# Fitting an antibody to a helical face of arginine--tRNA ligase

How do you bind a surface that is oily and charged at once? This largely helical site on arginine--tRNA ligase from an Anaerolineales bacterium sets aromatic and aliphatic side chains beside arginines and aspartates. Burying the nonpolar groups is generally favourable, but any charge stripped of water needs a new partner.

The target sequence, which may be one domain of the enzyme: MQYGHARIASIFRKAQEEGAALEGGDVSLLTHPSEITLVREMLRLREIVAHAAENLAPHYLTYYAQDLATAFHAFYRDCRVVSEDAALTAARLKLVKAAQITLANTLRLMGMSAPERM

The starting antibody Fv, with its heavy-chain and light-chain variable domains: VH: QVQLPESGPRLVKPSETLSLTCSVSGESISSSSFIWTWIRQHPGKGLEWIGNIFYNGRTEYSPSLKTRLTISIDTSKNQFYLRLNSATAADTAVYYCARERGFFGLLLPFGYEIDVWGQGTTVTVSS VL: DIVMTQSPLSLPVTPGEPASISCRSSQSLLGLEGFMELDWYLQKPGQSPQLLIYLSSKRFSGVPDRFSGSGSGTYFTLKISRVEAEDVGVYYCMQNRFLPDTFGQGTKVEIK

Computed backbone of the complex, before any changes:
Amino acid sequence: MQYGHARIASIFRKAQEEGAALEGGDVSLLTHPSEITLVREMLRLREIVAHAAENLAPHYLTYYAQDLATAFHAFYRDCRVVSEDAALTAARLKLVKAAQITLANTLRLMGMSAPERM
Amino acid sequence: QVQLPESGPRLVKPSETLSLTCSVSGESISSSSFIWTWIRQHPGKGLEWIGNIFYNGRTEYSPSLKTRLTISIDTSKNQFYLRLNSATAADTAVYYCARERGFFGLLLPFGYEIDVWGQGTTVTVSS
Amino acid sequence: DIVMTQSPLSLPVTPGEPASISCRSSQSLLGLEGFMELDWYLQKPGQSPQLLIYLSSKRFSGVPDRFSGSGSGTYFTLKISRVEAEDVGVYYCMQNRFLPDTFGQGTKVEIK
Repeated sequence: MQYGHARIASIFRKAQEEGAALEGGDVSLLTHPSEITLVREMLRLREIVAHAAENLAPHYLTYYAQDLATAFHAFYRDCRVVSEDAALTAARLKLVKAAQITLANTLRLMGMSAPERM
Repeated sequence: QVQLPESGPRLVKPSETLSLTCSVSGESISSSSFIWTWIRQHPGKGLEWIGNIFYNGRTEYSPSLKTRLTISIDTSKNQFYLRLNSATAADTAVYYCARERGFFGLLLPFGYEIDVWGQGTTVTVSS
Repeated sequence: DIVMTQSPLSLPVTPGEPASISCRSSQSLLGLEGFMELDWYLQKPGQSPQLLIYLSSKRFSGVPDRFSGSGSGTYFTLKISRVEAEDVGVYYCMQNRFLPDTFGQGTKVEIK
């Protein structure tokens, strides 16, 4: 448990660093309700990791991964990520990459590799 | 093997509510790998996506139906439901429930293909 | 809404010969990682639709290799290299890149 706890904390720190450094898009342009919801779900990872470790309940990470994926689908379907608005496109691409990294890190914390479809 | 039988009244009077049930068998509806979907096919016309629902109750609705449409889910019964208020003759169609793939799309090639379809149930809206 | 336009709407075929159906979208269907979010479905007489091709070119499990999909951006093609009697029915393209999901009008394939 001590090794797993320390590893979880390190992975979470890396996820935050990578999310902040990924792209030069201006995230202040992300004002759509689905964008805001997705950002809020990504920010919950730190709390979920702490809660799972405290209660020895790794299935909380599974529920979180599902909620994060659902929030991403909502954003992706509601919003045109690539559009004629170059500034908004850059911001939305940054959000996409950050969400992908957050989900990958969540799966890694669960001891899972990121599966390919089929 | 996954099956998605639709059930509900086959005749609905104008202004009344069209209500259908999809009973999922062969897997759990609370699986996060899939999105649960309603599609209809009008007489002599093509297919129209109505909307979908996720395991956690989140919905996405066709804008043309949104004001009259409710899709809901009951994971304990392994069922999801369609309610369309204020029915008109234009709602006469074959209704399908269906399964879309979508879980982990963040990490995989992105697509929402429909890989399982119900057999369809005809609903007629008529006096 | 993304408009999907199929051509032709009716396609009489002779068994053993190739067939081709086109589908045009009103906007690019480019998704993440370069994939095109365009599917093809077949509805055989008296049956529900069934998935043939997803992500513009990937054959679904169990679909014969005489079916192939291609295209990019706004223009897509389904080809049947050698039509068989069991291939009759209505073919639909569908985009799932943008809500609401939208289908083409359908192409009815029937034996001459």

Residues are numbered sequentially along each chain, not by an antibody scheme. All structures and outcomes here are computed rather than measured, so they may be mistaken. Each round makes its swaps in the running best, initially the starting design.

## Heavy-chain CDR-H3 and the light-chain loops

Round 1. What happens with heavy-chain L107W and light-chain Q27E?

Result: The variant comes out about level in the prediction, and the running best stays.

Heavy-chain L107 nestles against target L103, A104, L107 and A114, whereas the bulkier tryptophan finds no lasting contact. Light-chain Q27 hydrogen-bonds to target R80, and glutamate turns that link into a salt bridge. The antibody also shifts on the target. A gain in charge pairing may offset a loss of nonpolar contact, though paired swaps cannot establish this.

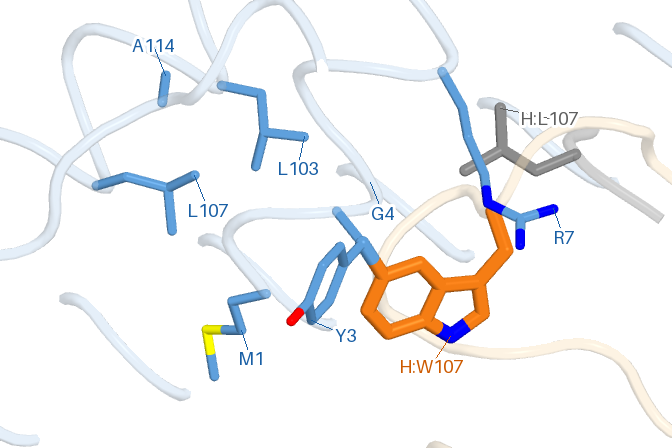
Heavy-chain L107W near target L103, L107 and A114, with the old side chain gray, the new one orange and target residues blue. Dashes in these pictures mark polar contacts in a single prediction; some don't hold up in repeat predictions, and the text doesn't count them.

Round 2. How does heavy-chain F103Y/P109V fare?

Result: It underperforms in silico and is dropped.

Heavy-chain F103 rests on target A69, while heavy-chain P109 only grazes target R117. The variant cannot be placed reliably, so its contacts are unknown. Tyrosine may bring a hydroxyl into nonpolar surroundings, or losing proline may loosen the loop.

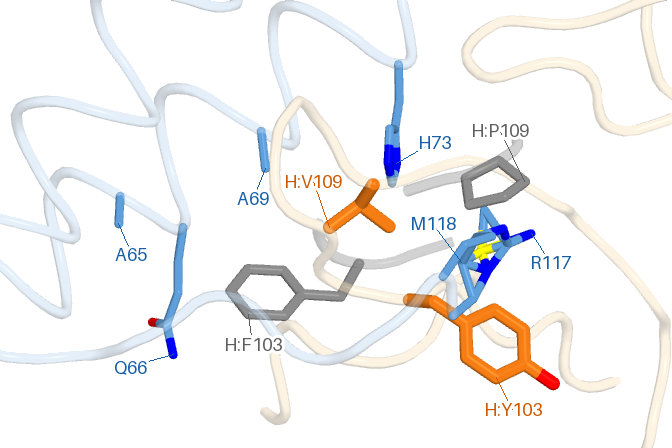
Heavy-chain F103Y/P109V with target A69, H73 and R117.

Round 3. What do heavy-chain E113D and light-chain L99I do?

Result: The pair is predicted to bind more weakly, so neither swap is kept.

Heavy-chain E113 forms a salt bridge with target R117, and light-chain L99 lies against target R77. Aspartate keeps the charge but shortens the reach, while isoleucine moves a branch closer to the backbone. Either could disturb the fit, but there is no dependable model of the variant to check.

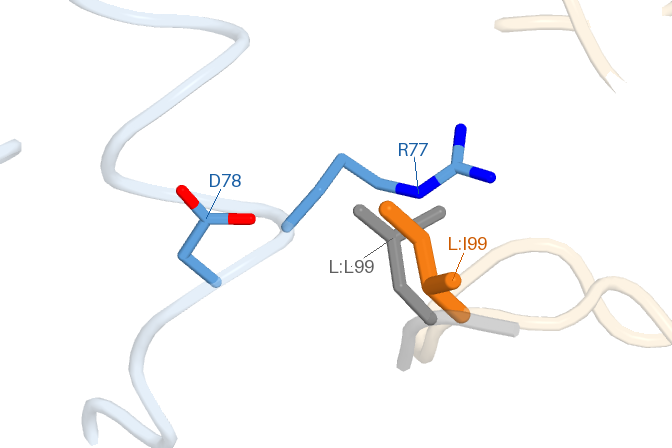
Light-chain L99I beside target R77 and D78.

Round 4. What follows from heavy-chain G102K with light-chain L32F?

Result: This design comes out far behind in the prediction and is discarded.

Heavy-chain G102 brushes target H73 and R117, and light-chain L32 sits against target Y76 and V96. The new arrangement is uncertain. Lysine may add unwelcome bulk and positive charge near the target arginine, and phenylalanine may crowd a space that fits leucine.

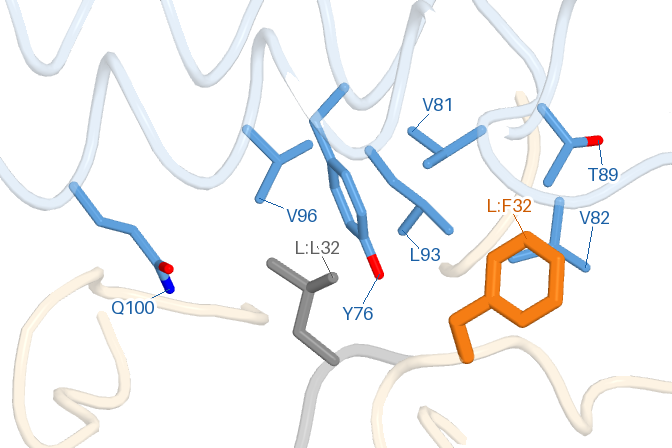
Light-chain L32F, laid onto the earlier design's pose, among target Y76, V81 and V96.

Round 5. And heavy-chain G102P with light-chain G31Y?

Result: Predicted binding is much weaker, and the starting design remains the running best.

Light-chain G31 skims target Y76, much as heavy-chain G102 skims target H73 and R117. No trustworthy placement emerges. Both replacements of heavy-chain G102 accompany large losses, which could reflect a need for glycine's small size or backbone freedom, although each comes with a light-chain swap.

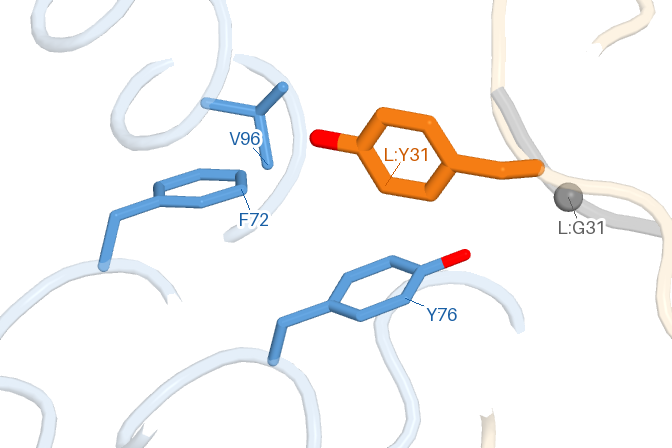
Light-chain G31Y with target F72, Y76 and V96.

## Around target Y76

Round 6. What is the effect of heavy-chain E60N/Y112T?

Result: The variant comes out behind in the prediction and is not carried forward.

Heavy-chain E60 pairs with target R77 but also lies near the like charge of target D78. Heavy-chain Y112 spans target H73, Y76 and R77, hydrogen-bonding to the histidine. Threonine may be too short to cover that surface, and asparagine cannot form a salt bridge. The modelled complex is too uncertain to separate these possibilities.

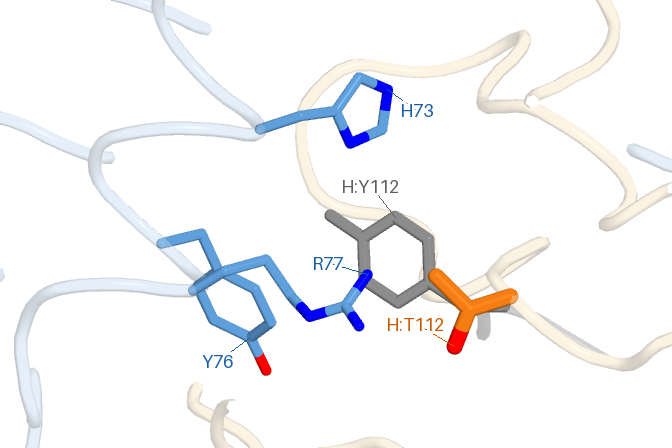
Heavy-chain Y112T, laid onto the earlier design's pose, beside target H73, Y76 and R77.

Round 7. Where does light-chain L32Y/R97V land?

Result: It underperforms the running best in silico and is set aside.

Both original side chains lean on target Y76, and where their replacements settle is unresolved. Phenylalanine and tyrosine at light-chain position 32 have now each appeared in a losing pair, suggesting, without proving, that a ring fits poorly there.

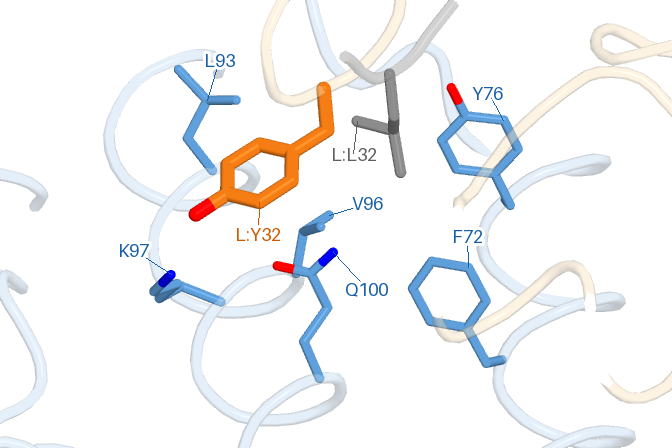
Light-chain L32Y with target Y76, L93 and V96.

Round 8. What about heavy-chain L106V and light-chain E37V?

Result: Together they are predicted to bind more weakly, leaving the running best unchanged.

Heavy-chain L106 reaches among target F72, A99, Q100 and L103, with a backbone hydrogen bond to that glutamine. Light-chain E37 hydrogen-bonds to target Y76. The variant has no reliable structure, but valine is shorter than leucine and lacks glutamate's hydrogen-bonding group, so either swap could be costly.

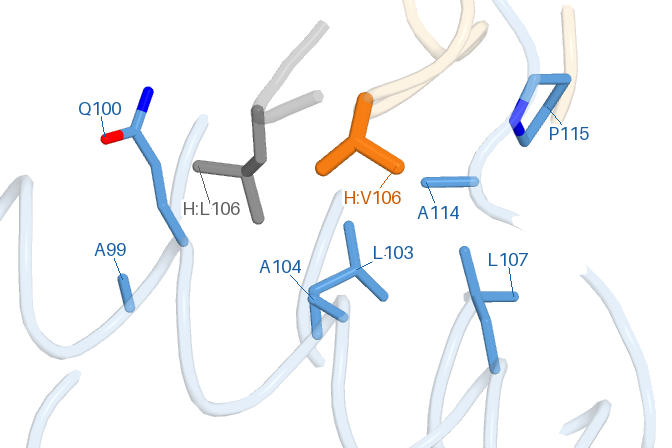
Heavy-chain L106V, laid onto the earlier design's pose, near target A99, Q100 and L103.

## The stretch from target T70 to R80

Round 9. How do heavy-chain F54Y and light-chain F98Q fare?

Result: The pair comes out ahead in the prediction and becomes the running best.

Heavy-chain F54 contacts target H73, and tyrosine keeps that contact while extending to target T70. Light-chain F98 lies against target R80, which glutamine only grazes. Elsewhere, heavy-chain L107 gains contact with target Q100, and heavy-chain S32 leaves target Q66. More polar side chains may suit these partly polar surroundings, but neither swap can claim the gain alone.

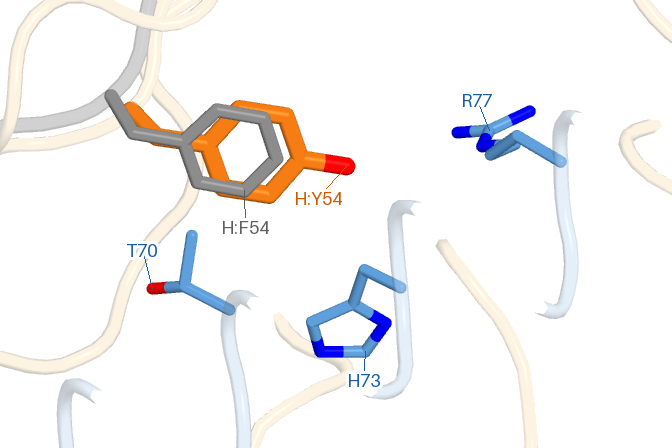
Heavy-chain F54Y beside target T70, H73 and R77.

Round 10. What happens with heavy-chain I29N and light-chain L99D?

Result: The design underperforms by a wide margin in silico, so both swaps are dropped.

Heavy-chain I29 has no persistent target contact, while light-chain L99 rests on target R77. Aspartate might seem a natural partner for arginine, yet no convincing complex emerges. It removes nonpolar surface and could be repelled by target D78. The asparagine might separately unsettle its own loop.

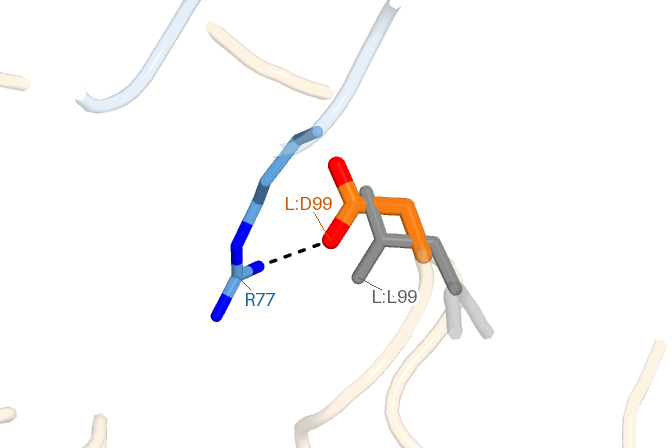
Light-chain L99D next to target R77.

Round 11. What do heavy-chain Y112M and light-chain R97I do?

Result: This variant is predicted to bind more tightly and takes over as the running best.

Methionine still covers target H73, Y76 and R77. The tyrosine's hydrogen bond to target H73 disappears, but heavy-chain Y54 now supplies one. Set beside the threonine of round 6, this suggests that reach matters more than a ring at heavy-chain position 112.

Going into this round, light-chain R97 sits near the like charge of target R80. Isoleucine replaces that likely repulsion with close contact, and light-chain L30 also meets target V82. Valine removed the same charge in round 7 without a gain, but with a different partner swap and background.

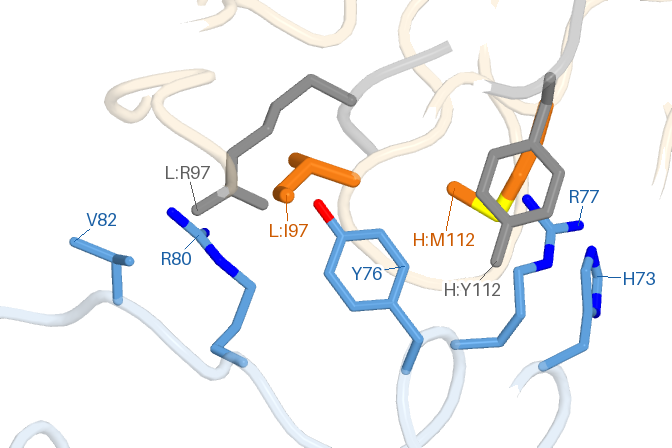
Heavy-chain Y112M and light-chain R97I with target H73, Y76, R77 and R80.

Round 12. What follows from heavy-chain E60N with light-chain S56A?

Result: The combination outperforms the running best in silico, and both swaps are carried forward.

Asparagine gives up the salt bridge to target R77 but also removes a negative charge near target D78, which it just brushes. Heavy-chain Y54 gains contact with target A74, and heavy-chain Y55 with target T70. Light-chain position 56 makes no stable contact before or after, so contacts cannot explain any contribution from it. Relief of repulsion is plausible, and the loss in round 6 may owe more to heavy-chain Y112T or to the earlier background.

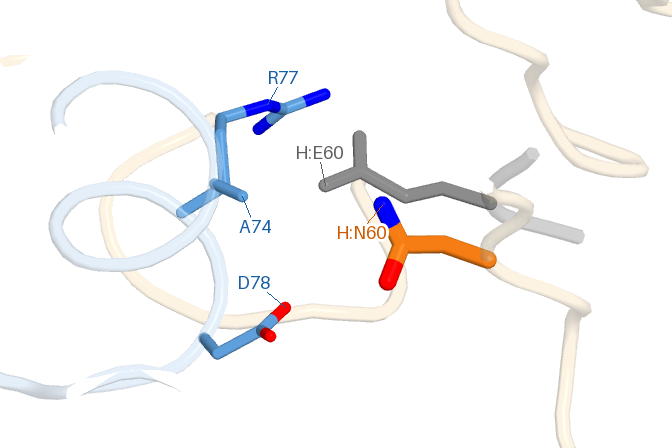
Heavy-chain E60N near target A74, R77 and D78.

## Light-chain L99 and target R77

Round 13. How does heavy-chain F34Y with light-chain L99T compare?

Result: It comes out behind in the prediction and is not kept.

Heavy-chain position 34 has no steady hold on the target with either ring. Threonine trades leucine's snug contact with target R77 for hydrogen bonds to that residue's backbone and to target D78. The antibody shifts, separating heavy-chain F110 from target F72 and light-chain L32 from target V96, and breaking a hydrogen bond that light-chain Q98 has by now formed with target R80. The new bonds apparently do not repay these losses.

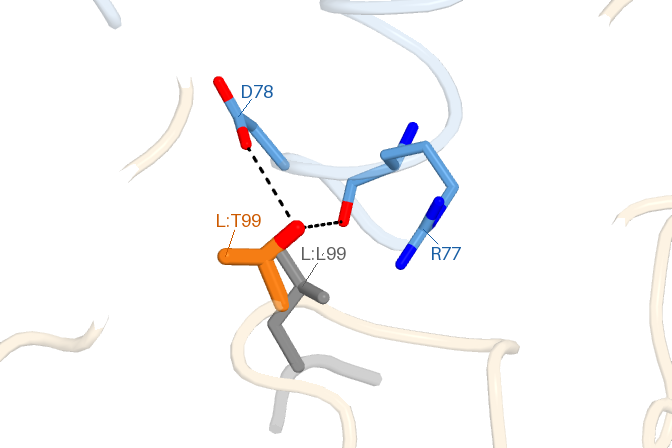
Light-chain L99T beside target R77 and D78.

Round 14. And light-chain E33F/L99T?

Result: The variant is predicted to bind far more weakly, and the running best stands.

Light-chain E33 makes no consistent target contact, and light-chain L99 again starts against target R77. The variant's position is too uncertain for contacts to explain the size of the loss. Isoleucine, aspartate and threonine at light-chain position 99 all appear in losing pairs, hinting that leucine's particular shape matters.

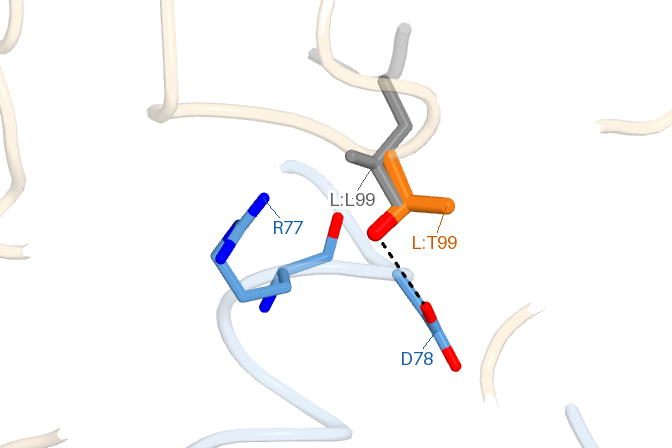
Light-chain L99T with target R77 and D78.

## The whole interface

The overall best design carries heavy-chain F54Y/E60N/Y112M and light-chain S56A/R97I/F98Q. It comes out far ahead of the start in the prediction, with moderate confidence in its modelled interface.

Its sequence: VH: QVQLPESGPRLVKPSETLSLTCSVSGESISSSSFIWTWIRQHPGKGLEWIGNIYYNGRTNYSPSLKTRLTISIDTSKNQFYLRLNSATAADTAVYYCARERGFFGLLLPFGMEIDVWGQGTTVTVSS VL: DIVMTQSPLSLPVTPGEPASISCRSSQSLLGLEGFMELDWYLQKPGQSPQLLIYLASKRFSGVPDRFSGSGSGTYFTLKISRVEAEDVGVYYCMQNIQLPDTFGQGTKVEIK

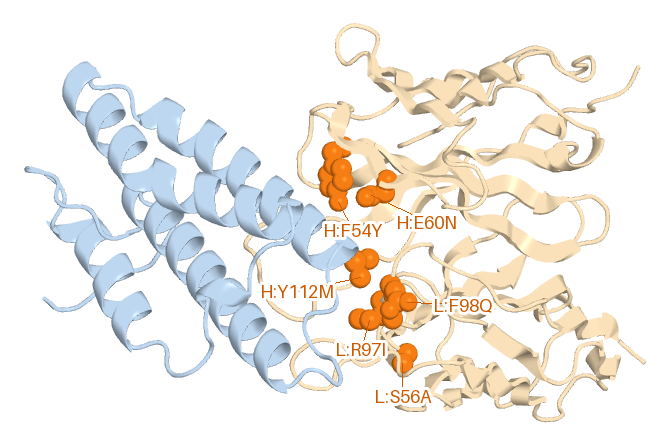
The whole final complex, with the target pale blue, the binder pale orange and side chains that differ from the start as orange spheres.

What does this target want from a binder? The predictions favor nonpolar cover around target F72, Y76, V96 and L103, supplied by the rings of heavy-chain F103 and F110 and by heavy-chain L106 and light-chain L32. They also favor a long side chain such as heavy-chain M112 across target Y76 and R77, with hydrogen-bond partners nearby: heavy-chain Y54 for target H73 and light-chain E37 for target Y76.

Charges appear to work best when their neighbours are taken into account. Target R77 pairs with heavy-chain E100 and light-chain D101 while resting against light-chain L99, and target D78 pairs with heavy-chain R58. Neutral residues are favored at heavy-chain position 60, near target D78, and at light-chain position 97, near target R80.

The predictions discourage replacing heavy-chain G102 or light-chain L99, putting rings at light-chain position 32, and using short, branched residues at heavy-chain positions 106 and 112. Because every swap is tested with a partner, each of these preferences remains an inference.